# Mutating an antibody Fv against a DUF3783 domain-containing protein

The target was a DUF3783 domain-containing protein from Spirochaetaceae, possibly a single domain of it: MSESQKHLDNKVVILNGFSNEEIVKIMGEVKKLFDNPKELIFAKTTERSVQMKLTDLIEDISADHAYLQANPPNINKKSE

The starting Fv (chains H: and L:, each numbered sequentially; target residues take no prefix) was: VH: EVQLVESGGGLVQPGGSLRLSCAASGLTVSENAMRWVRQAPGKGLEWVSLIYISGGTAYADSVKGRFIISRHNSKNILYLQMNSLRAEDTAVYFCARSESRFGLDVWGQGTAVTVSA VL: DIQLTQSPSFLSASVGDRVTITCRASQGIGIILAWYQQKPGRAPKLLIYAASRLHSGVPSRFSGSGSGTVFTLTISSLQPEDFATYYCQQSDYSRMTFGQGTKLEIK

Structure prediction before any mutation:
């Protein structure tokens, strides 16, 4: 009922079995549904993440998301 | 000021057991993901174990089944119980705070463990 | 597990030199890569997180770059206090691995 329960208020989308190209399309469409799409946490499954307890997985991806929001990288330039 | 102080290292025979402690001040052990990382003499760094805020645990393959990470929340202490010790477990053991997957920002100064007959 | 290989393993350079250390991952890790400095008898100190972000209090002569599988740490003008061993590190959720280290000696 403490700090760990606050991760359950996060909006998490877990994607399994999609190509990177499909994930980009899915994220783009889902973000359009929300006024503040930066609150959405997207995570692709990996061989390791599918074996984790969901609570631990959500803790990890939530911590990363919060950290990046507090310390945003300057990487939004397109390189084609 | 945030500090982590390890203790409990020493000389132990193969097959023996030892419990390391990591006393925290300026941070709350139960509110942070905490890790153990070790360094054999003259060698690089090796991750050993993690305890999540939720209480979930994880271990390196080399120590799984022999080492147990735990914490005592009211004492604000992280532990590493090391059983069935082997010569390759000889190392300096550090505790560290894992704020995210991007790095370990707080480290203790380490406690030395020597496993020798 | 994901392996990290640093190059070079050993480096000797003069004060004022520009130094580059490379870390190569055995598979893509995005930007989940950190760099540490460790002086003899001391705990590691975080320098760079998220591949390119300077940790608080780290001198601006340190910089990191890269994504995916190849990453670099650069010291733009080497100072006497930069004598140390440098490690890269990645996290695959709970599982963390380090490069083998690069020992930097300064004349």
């Amino acid at each position: 009922m403490s700090e760990s329960q606050k991760h359950l208020d996060n909006k998490v989308v877990i994607l399994n079995g999609f190509s990177n190209e499909e994930i980009v399309k899915i994220m783009g469409e889902v973000k359009k549904l929300f006024d503040n799409p930066k609150e959405l946490i997207f995570a692709k499954t990996t061989e390791r993440s599918v074996q984790m307890k969901l609570t631990d997985l959500i803790e990890d991806i939530s911590a990363d998301h919060a950290y990046l929001q507090a310390n945003p990288p300057n990487i939004n330039k397109k390189s084609e | 000021e945030v500090q982590l102080v390890e203790s409990g290292g020493g000389l132990v025979q193969p097959g023996g057991s030892l419990r390391l402690s990591c006393a925290a001040s300026g941070l709350t052990v139960s509110e942070n993901a905490m890790r153990w990382v070790r360094q054999a003499p003259g060698k690089g760094l090796e991750w050993v174990s993690l305890i999540y805020i939720s209480g979930g645990t994880a271990y390196a393959d080399s120590v799984k089944g022999r080492f147990i990470i735990s914490r005592h929340n009211s004492k604000n202490i992280l532990y590493l119980q090391m059983n069935s010790l082997r010569a390759e477990d000889t190392a300096v053991y550090f505790c560290a705070r894992s704020e995210s997957r991007f790095g370990l920002d707080v480290w203790g100064q380490g406690t030395a463990v020597t496993v020798s007959a | 597990d994901i392996q990290l290989t640093q190059s070079p393993s050993f480096l000797s350079a003069s004060v004022g030199d520009r130094v580059t250390i490379t870390c190569r991952a055995s598979q893509g890790i995005g930007i989940i890569l950190a760099w540490y400095q460790q002086k003899p008898g001391r705990a590691p100190k975080l320098l760079i997180y998220a591949a390119s972000r300077l940790h608080s209090g780290v001198p601006s002569r340190f910089s990191g770059s890269g994504s995916g599988t190849v990453f670099t740490l650069t010291i733009s003008s080497l100072q006497p206090e930069d004598f140390a061993t440098y490690y890269c590190q990645q996290s695959d959720y709970s599982r963390m691995t380090f490069g083998q280290g690069t020992k930097l000696e300064i004349k």

All structures and binding effects described here were predicted by computation, not measured in a laboratory.

## 1. H:F102->T

The mutant H:F102->T was predicted to bind worse than the starting design. In CDR-H3, the phenylalanine had rested against D64, Y67 and L68 on a target helix. With threonine, the complex could not be modelled reliably, perhaps because a small polar side chain covered too little of that patch. The starting design remained the current lead.

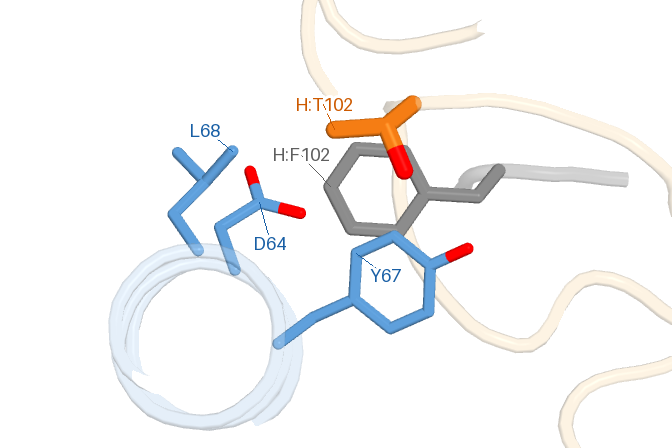
H:F102->T beside target D64, Y67 and L68, with the old side chain gray, the new one orange and target residues blue. Throughout, dashed lines are the polar contacts of just the one model drawn; the description keeps to bonds found in a majority of the models.

## 2. H:G56->S and L:Y49->F

Computed binding went up with H:G56->S and L:Y49->F. The CDR-H2 glycine had only grazed D56, whereas serine supplied a hydrogen bond to it. In the light-chain framework, the ring lost its hydroxyl, stayed against Y67 and also reached N71. Either mutation could have produced the gain, and both entered the current lead.

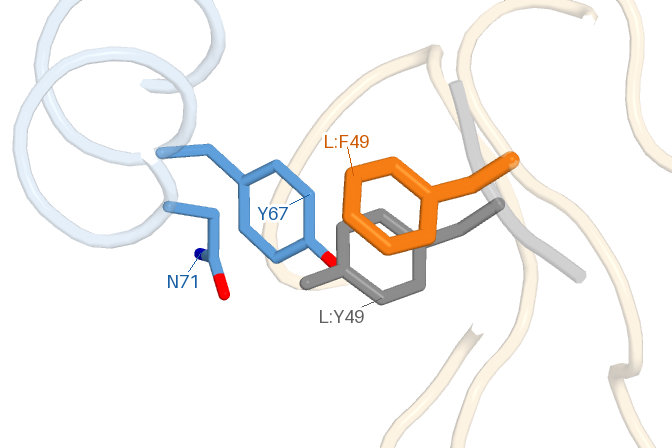
L:Y49->F with target Y67 and N71.

## 3. H:G103->A

H:G103->A left computed binding about the same. This CDR-H3 glycine had made no consistent contact with the target, and the added methyl group only brushed Y67. Nearby, H:S100 gained contact with A63, apparently to little effect. The mutation was not kept.

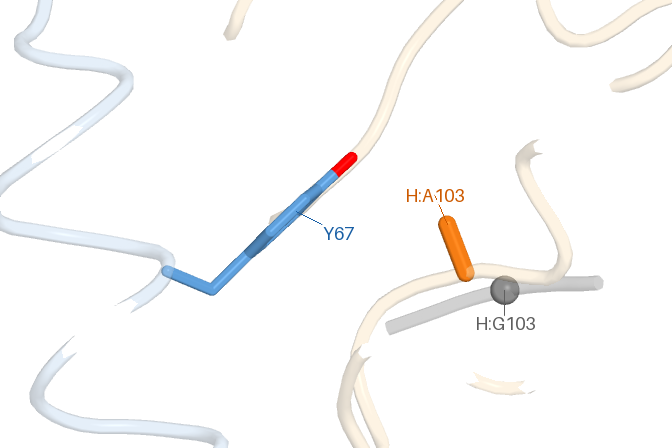
H:G103->A beside target Y67.

## 4. H:Y52->R and H:R101->Y

With H:Y52->R and H:R101->Y, the modelled interface deteriorated sharply. H:Y52 had lain across D56, E59 and D60, hydrogen bonding to D60. H:R101 had packed against D60 and D64, holding the latter through a salt bridge and a backbone hydrogen bond. The mutant had no dependable placement and was dropped. Both mutations disturbed well-connected residues, so neither could be blamed alone.

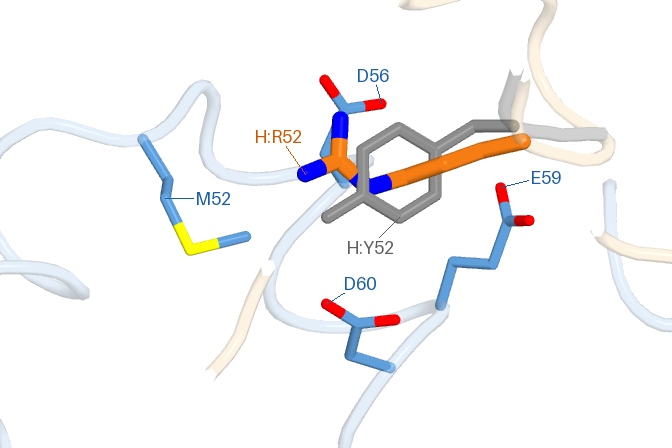
H:Y52->R, laid onto the earlier design's pose, with target M52, D56, E59 and D60.

## 5. H:Y52->F

Computed binding went down with H:Y52->F. The ring still met D56 and E59 and now touched M52, but both the packing and the hydrogen bond with D60 disappeared. Since phenylalanine lacks only the hydroxyl, that group probably tied the ring to this acidic surface. The tyrosine stayed.

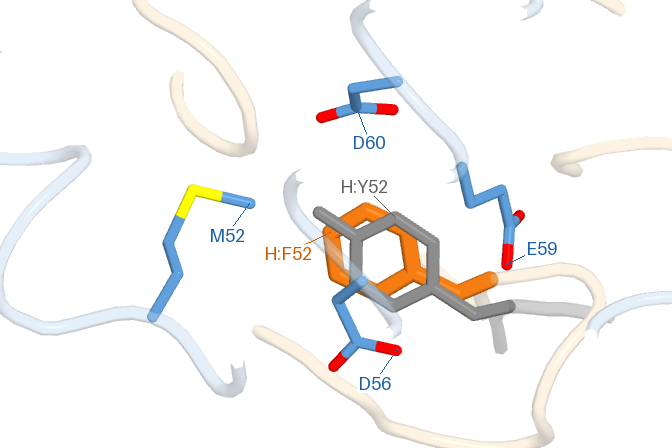
H:Y52->F among target M52, D56, E59 and D60.

## 6. L:D92->L

The L:D92->L mutant was predicted to bind far worse. The CDR-L3 aspartate had packed against R48 and formed a salt bridge with it, whereas the mutant's binding mode was uncertain. Leucine cannot pair with a charge, which may have mattered all the more because the positive L:R95 also lay near R48. The aspartate was retained.

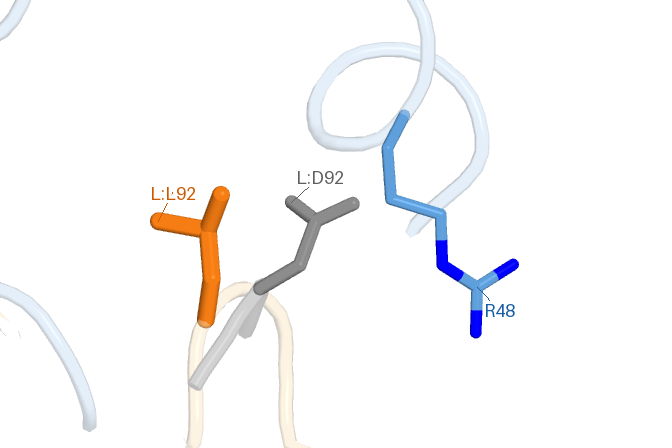
L:D92->L next to target R48.

## 7. L:R53->K

The modelled interface held level after L:R53->K. In CDR-L2, arginine had hydrogen bonded to the backbone of N71 and leaned on P73. Lysine gave up that bond but lay against both P72 and P73, suggesting an even trade on this target loop. The current lead kept arginine.

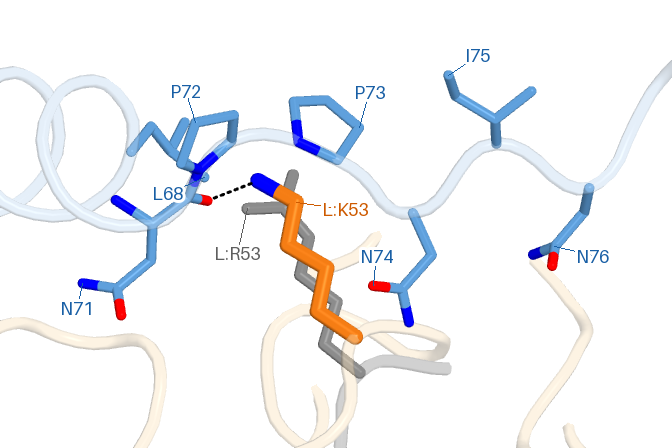
L:R53->K with target L68 and the stretch from N71 to N76.

## 8. L:Y93->M

L:Y93->M lowered computed binding. The CDR-L3 tyrosine had spanned R48, S49, M52, L57, D60 and I61. Methionine preserved much of this packing but no longer reached D60 or I61. A slender, flexible chain seemed a poor substitute for the broad ring, and it was not adopted.

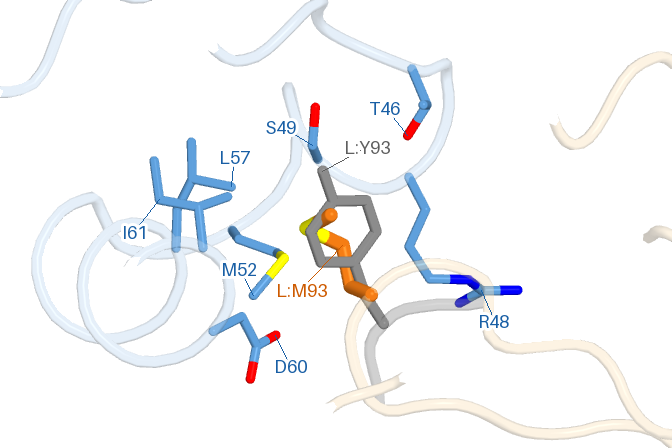
L:Y93->M amid target T46, R48, S49, M52, L57, D60 and I61.

## 9. H:E99->R

The mutant H:E99->R was predicted to bind better. Both residues packed against Y67 from CDR-H3, so the direct contact did not explain the difference. Elsewhere, H:S100 gained packing with A63, as did L:R53 with L68. Reversing the charge plausibly suited a helix bearing D60 and D64 and let neighboring residues settle closer. This mutant became the current lead.

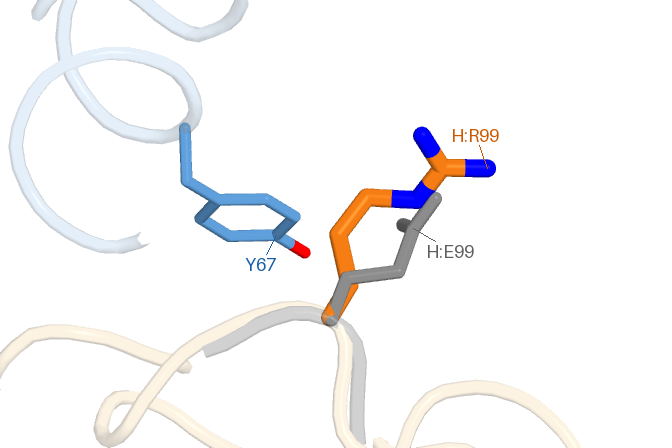
H:E99->R beside target Y67.

## 10. H:S30->R and H:R99->E

When H:S30->R was combined with H:R99->E, the modelled interface deteriorated. Position H:30, in CDR-H1, merely exchanged a glancing contact with S4 for one with E3. The restored glutamate still met Y67, but H:S100 lost A63 and L:R53 lost L68. This mirror image of the previous result pointed to the reversion, although a contribution from H:R30 could not be excluded. Neither mutation was kept.

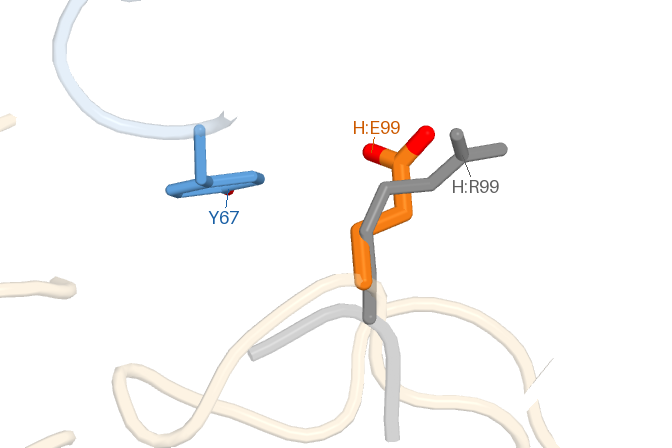
H:R99->E beside target Y67.

## 11. H:S100->D

Computed binding fell steeply with H:S100->D. Like serine, aspartate sat against A63 and Y67, but it brought a negative charge close to D64. The likely repulsion seemed to spread through the interface: H:F102 lost its packing with Y67, L:F49 with N71, and L:R53 with L68. Serine stayed in the current lead.

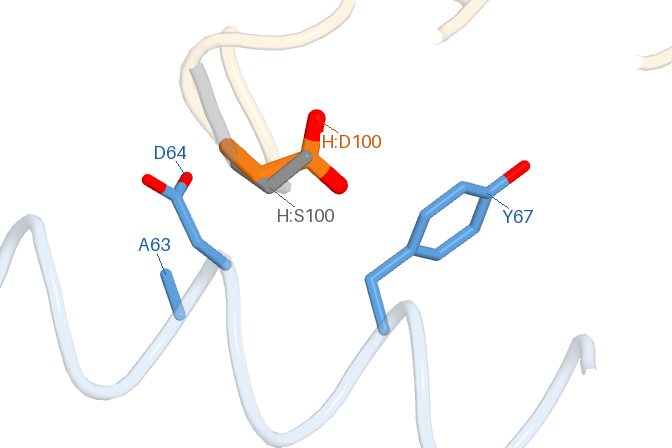
H:S100->D with target A63, D64 and Y67.

## 12. H:I53->G and H:F102->L

The mutant carrying H:I53->G and H:F102->L was predicted to bind worse. In CDR-H2, glycine kept the backbone hydrogen bond to E59 but lost the isoleucine's packing against S4 and E59, while H:S54 lost its own backbone bond to E59. Leucine met the same residues as phenylalanine had, and H:S100 gained contact with D64. The visible losses thus lay in CDR-H2, but the two mutations were not separated. Both were discarded.

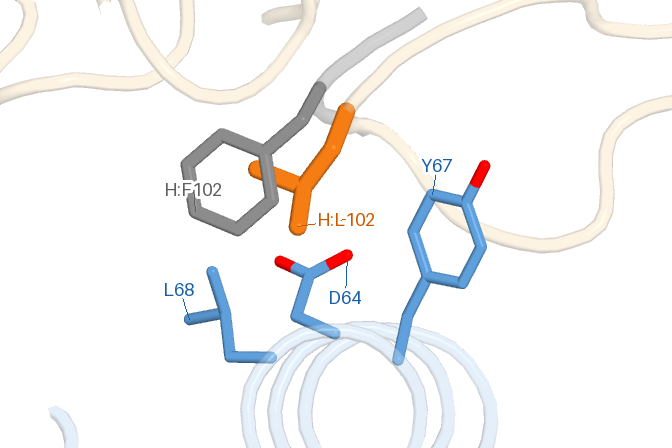
H:F102->L against target D64, Y67 and L68.

## 13. H:Y52->A

After H:Y52->A, the modelled interface deteriorated severely. Alanine scarcely reached D56 and offered nothing to E59 or D60. Although H:S100 picked up D64, it lost A63, while H:I53 lost S4 and H:S54 its backbone bond to E59. Taken with the milder loss for phenylalanine, this suggested that the ring both covered the helix and braced CDR-H2. The current lead was unchanged.

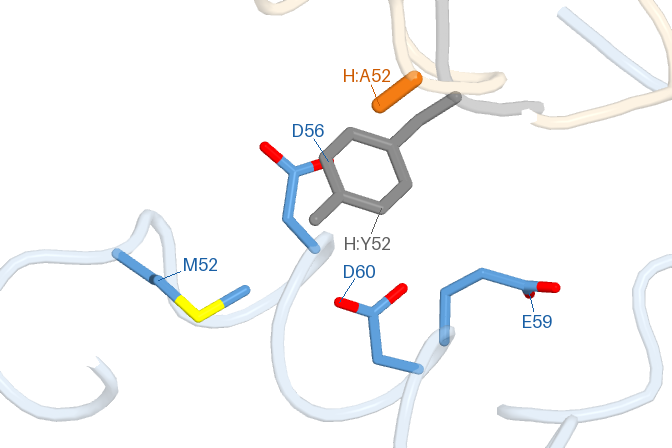
H:Y52->A with target M52, D56, E59 and D60.

## 14. H:I53->Q and L:R53->Y

Together, H:I53->Q and L:R53->Y made little difference to computed binding. Glutamine kept the packing and backbone bond with E59 but lost S4, and the backbone bond from H:S54 to E59 disappeared. On the light chain, tyrosine gave up the hydrogen bond to N71, retained L68 and P73, and added P72. The mutations may each have been neutral or may have offset one another. Neither was carried forward.

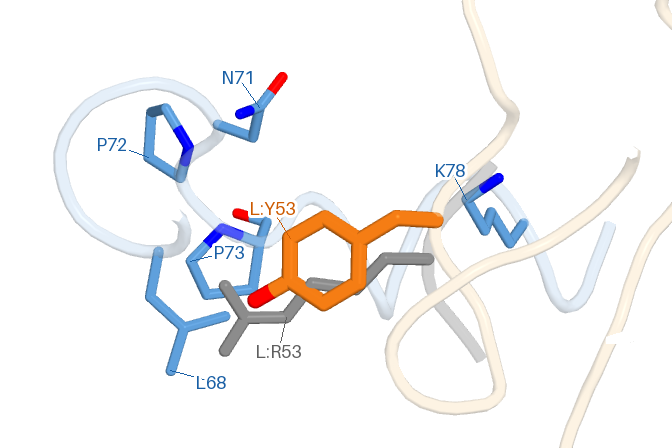
L:R53->Y near target L68, N71, P72, P73 and K78.

## 15. H:S56->K and L:Y93->S

The combination of H:S56->K and L:Y93->S was predicted to bind far worse. In the current lead, H:S56 hydrogen bonded to D56, and L:Y93 covered S49, M52, L57 and D60. No trustworthy arrangement emerged for the mutant, which was set aside. Removing the ring was a plausible cause, given the methionine result, but the longer lysine might also have interfered.

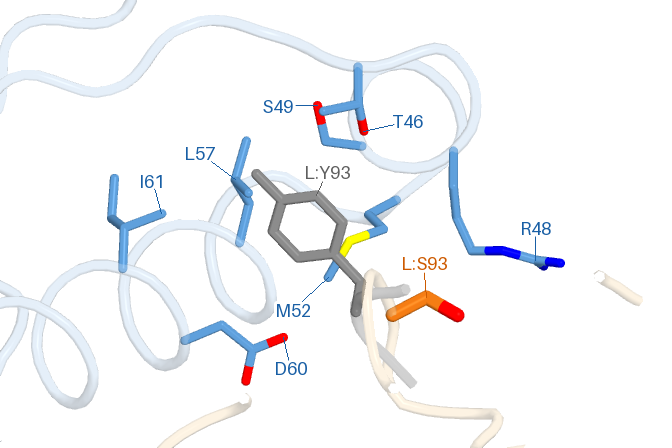
L:Y93->S amid target T46, R48, S49, M52, L57, D60 and I61.

## 16. H:G103->A

H:G103->A was tried again, now alongside H:R99, and the modelled interface improved. Where glycine had made no lasting contact, alanine packed against Y67, and H:S100 gained contact with D64. In mutant 3, which differed only in having H:E99, the same methyl group had just brushed Y67. Arginine may therefore have positioned the loop so that alanine could contribute. The mutation was kept.

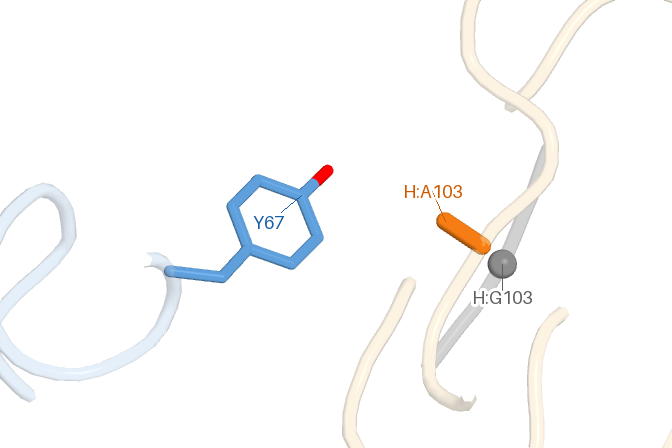
H:G103->A next to target Y67.

## The final design and what the target favors

The best design carried H:G56->S, H:E99->R, H:G103->A and L:Y49->F. It was predicted to bind far better than the starting Fv, and its interface was modelled with confidence.

Its sequence was: VH: EVQLVESGGGLVQPGGSLRLSCAASGLTVSENAMRWVRQAPGKGLEWVSLIYISGSTAYADSVKGRFIISRHNSKNILYLQMNSLRAEDTAVYFCARSRSRFALDVWGQGTAVTVSA VL: DIQLTQSPSFLSASVGDRVTITCRASQGIGIILAWYQQKPGRAPKLLIFAASRLHSGVPSRFSGSGSGTVFTLTISSLQPEDFATYYCQQSDYSRMTFGQGTKLEIK

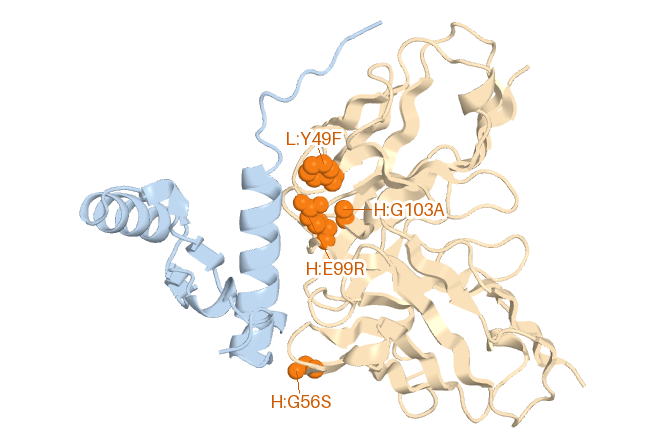
The whole final complex, with the target pale blue, the binder pale orange and side chains that differ from the start as orange spheres.

Along the acidic helical face of D56, E59, D60 and D64, the predictions favored hydrogen bond donors and well-placed positive charge. H:Y52 did best with both its ring and its hydroxyl, supported by H:I53 and the serines H:S54 and H:S56. H:R101 paired with D64, and arginine outperformed glutamate at H:99.

Around Y67 and L68, they favored nonpolar packing from H:F102, L:F49 and, once H:R99 was present, H:A103. Near R48, they favored an acidic residue at L:92 and the broad tyrosine ring at L:93. Position L:53 was more tolerant.

The predictions argued against a negative charge at H:100, close to D64, against removing the salt bridge from L:D92 to R48, and against replacing the aromatic rings at H:52, H:102 and L:93 with smaller or more flexible side chains.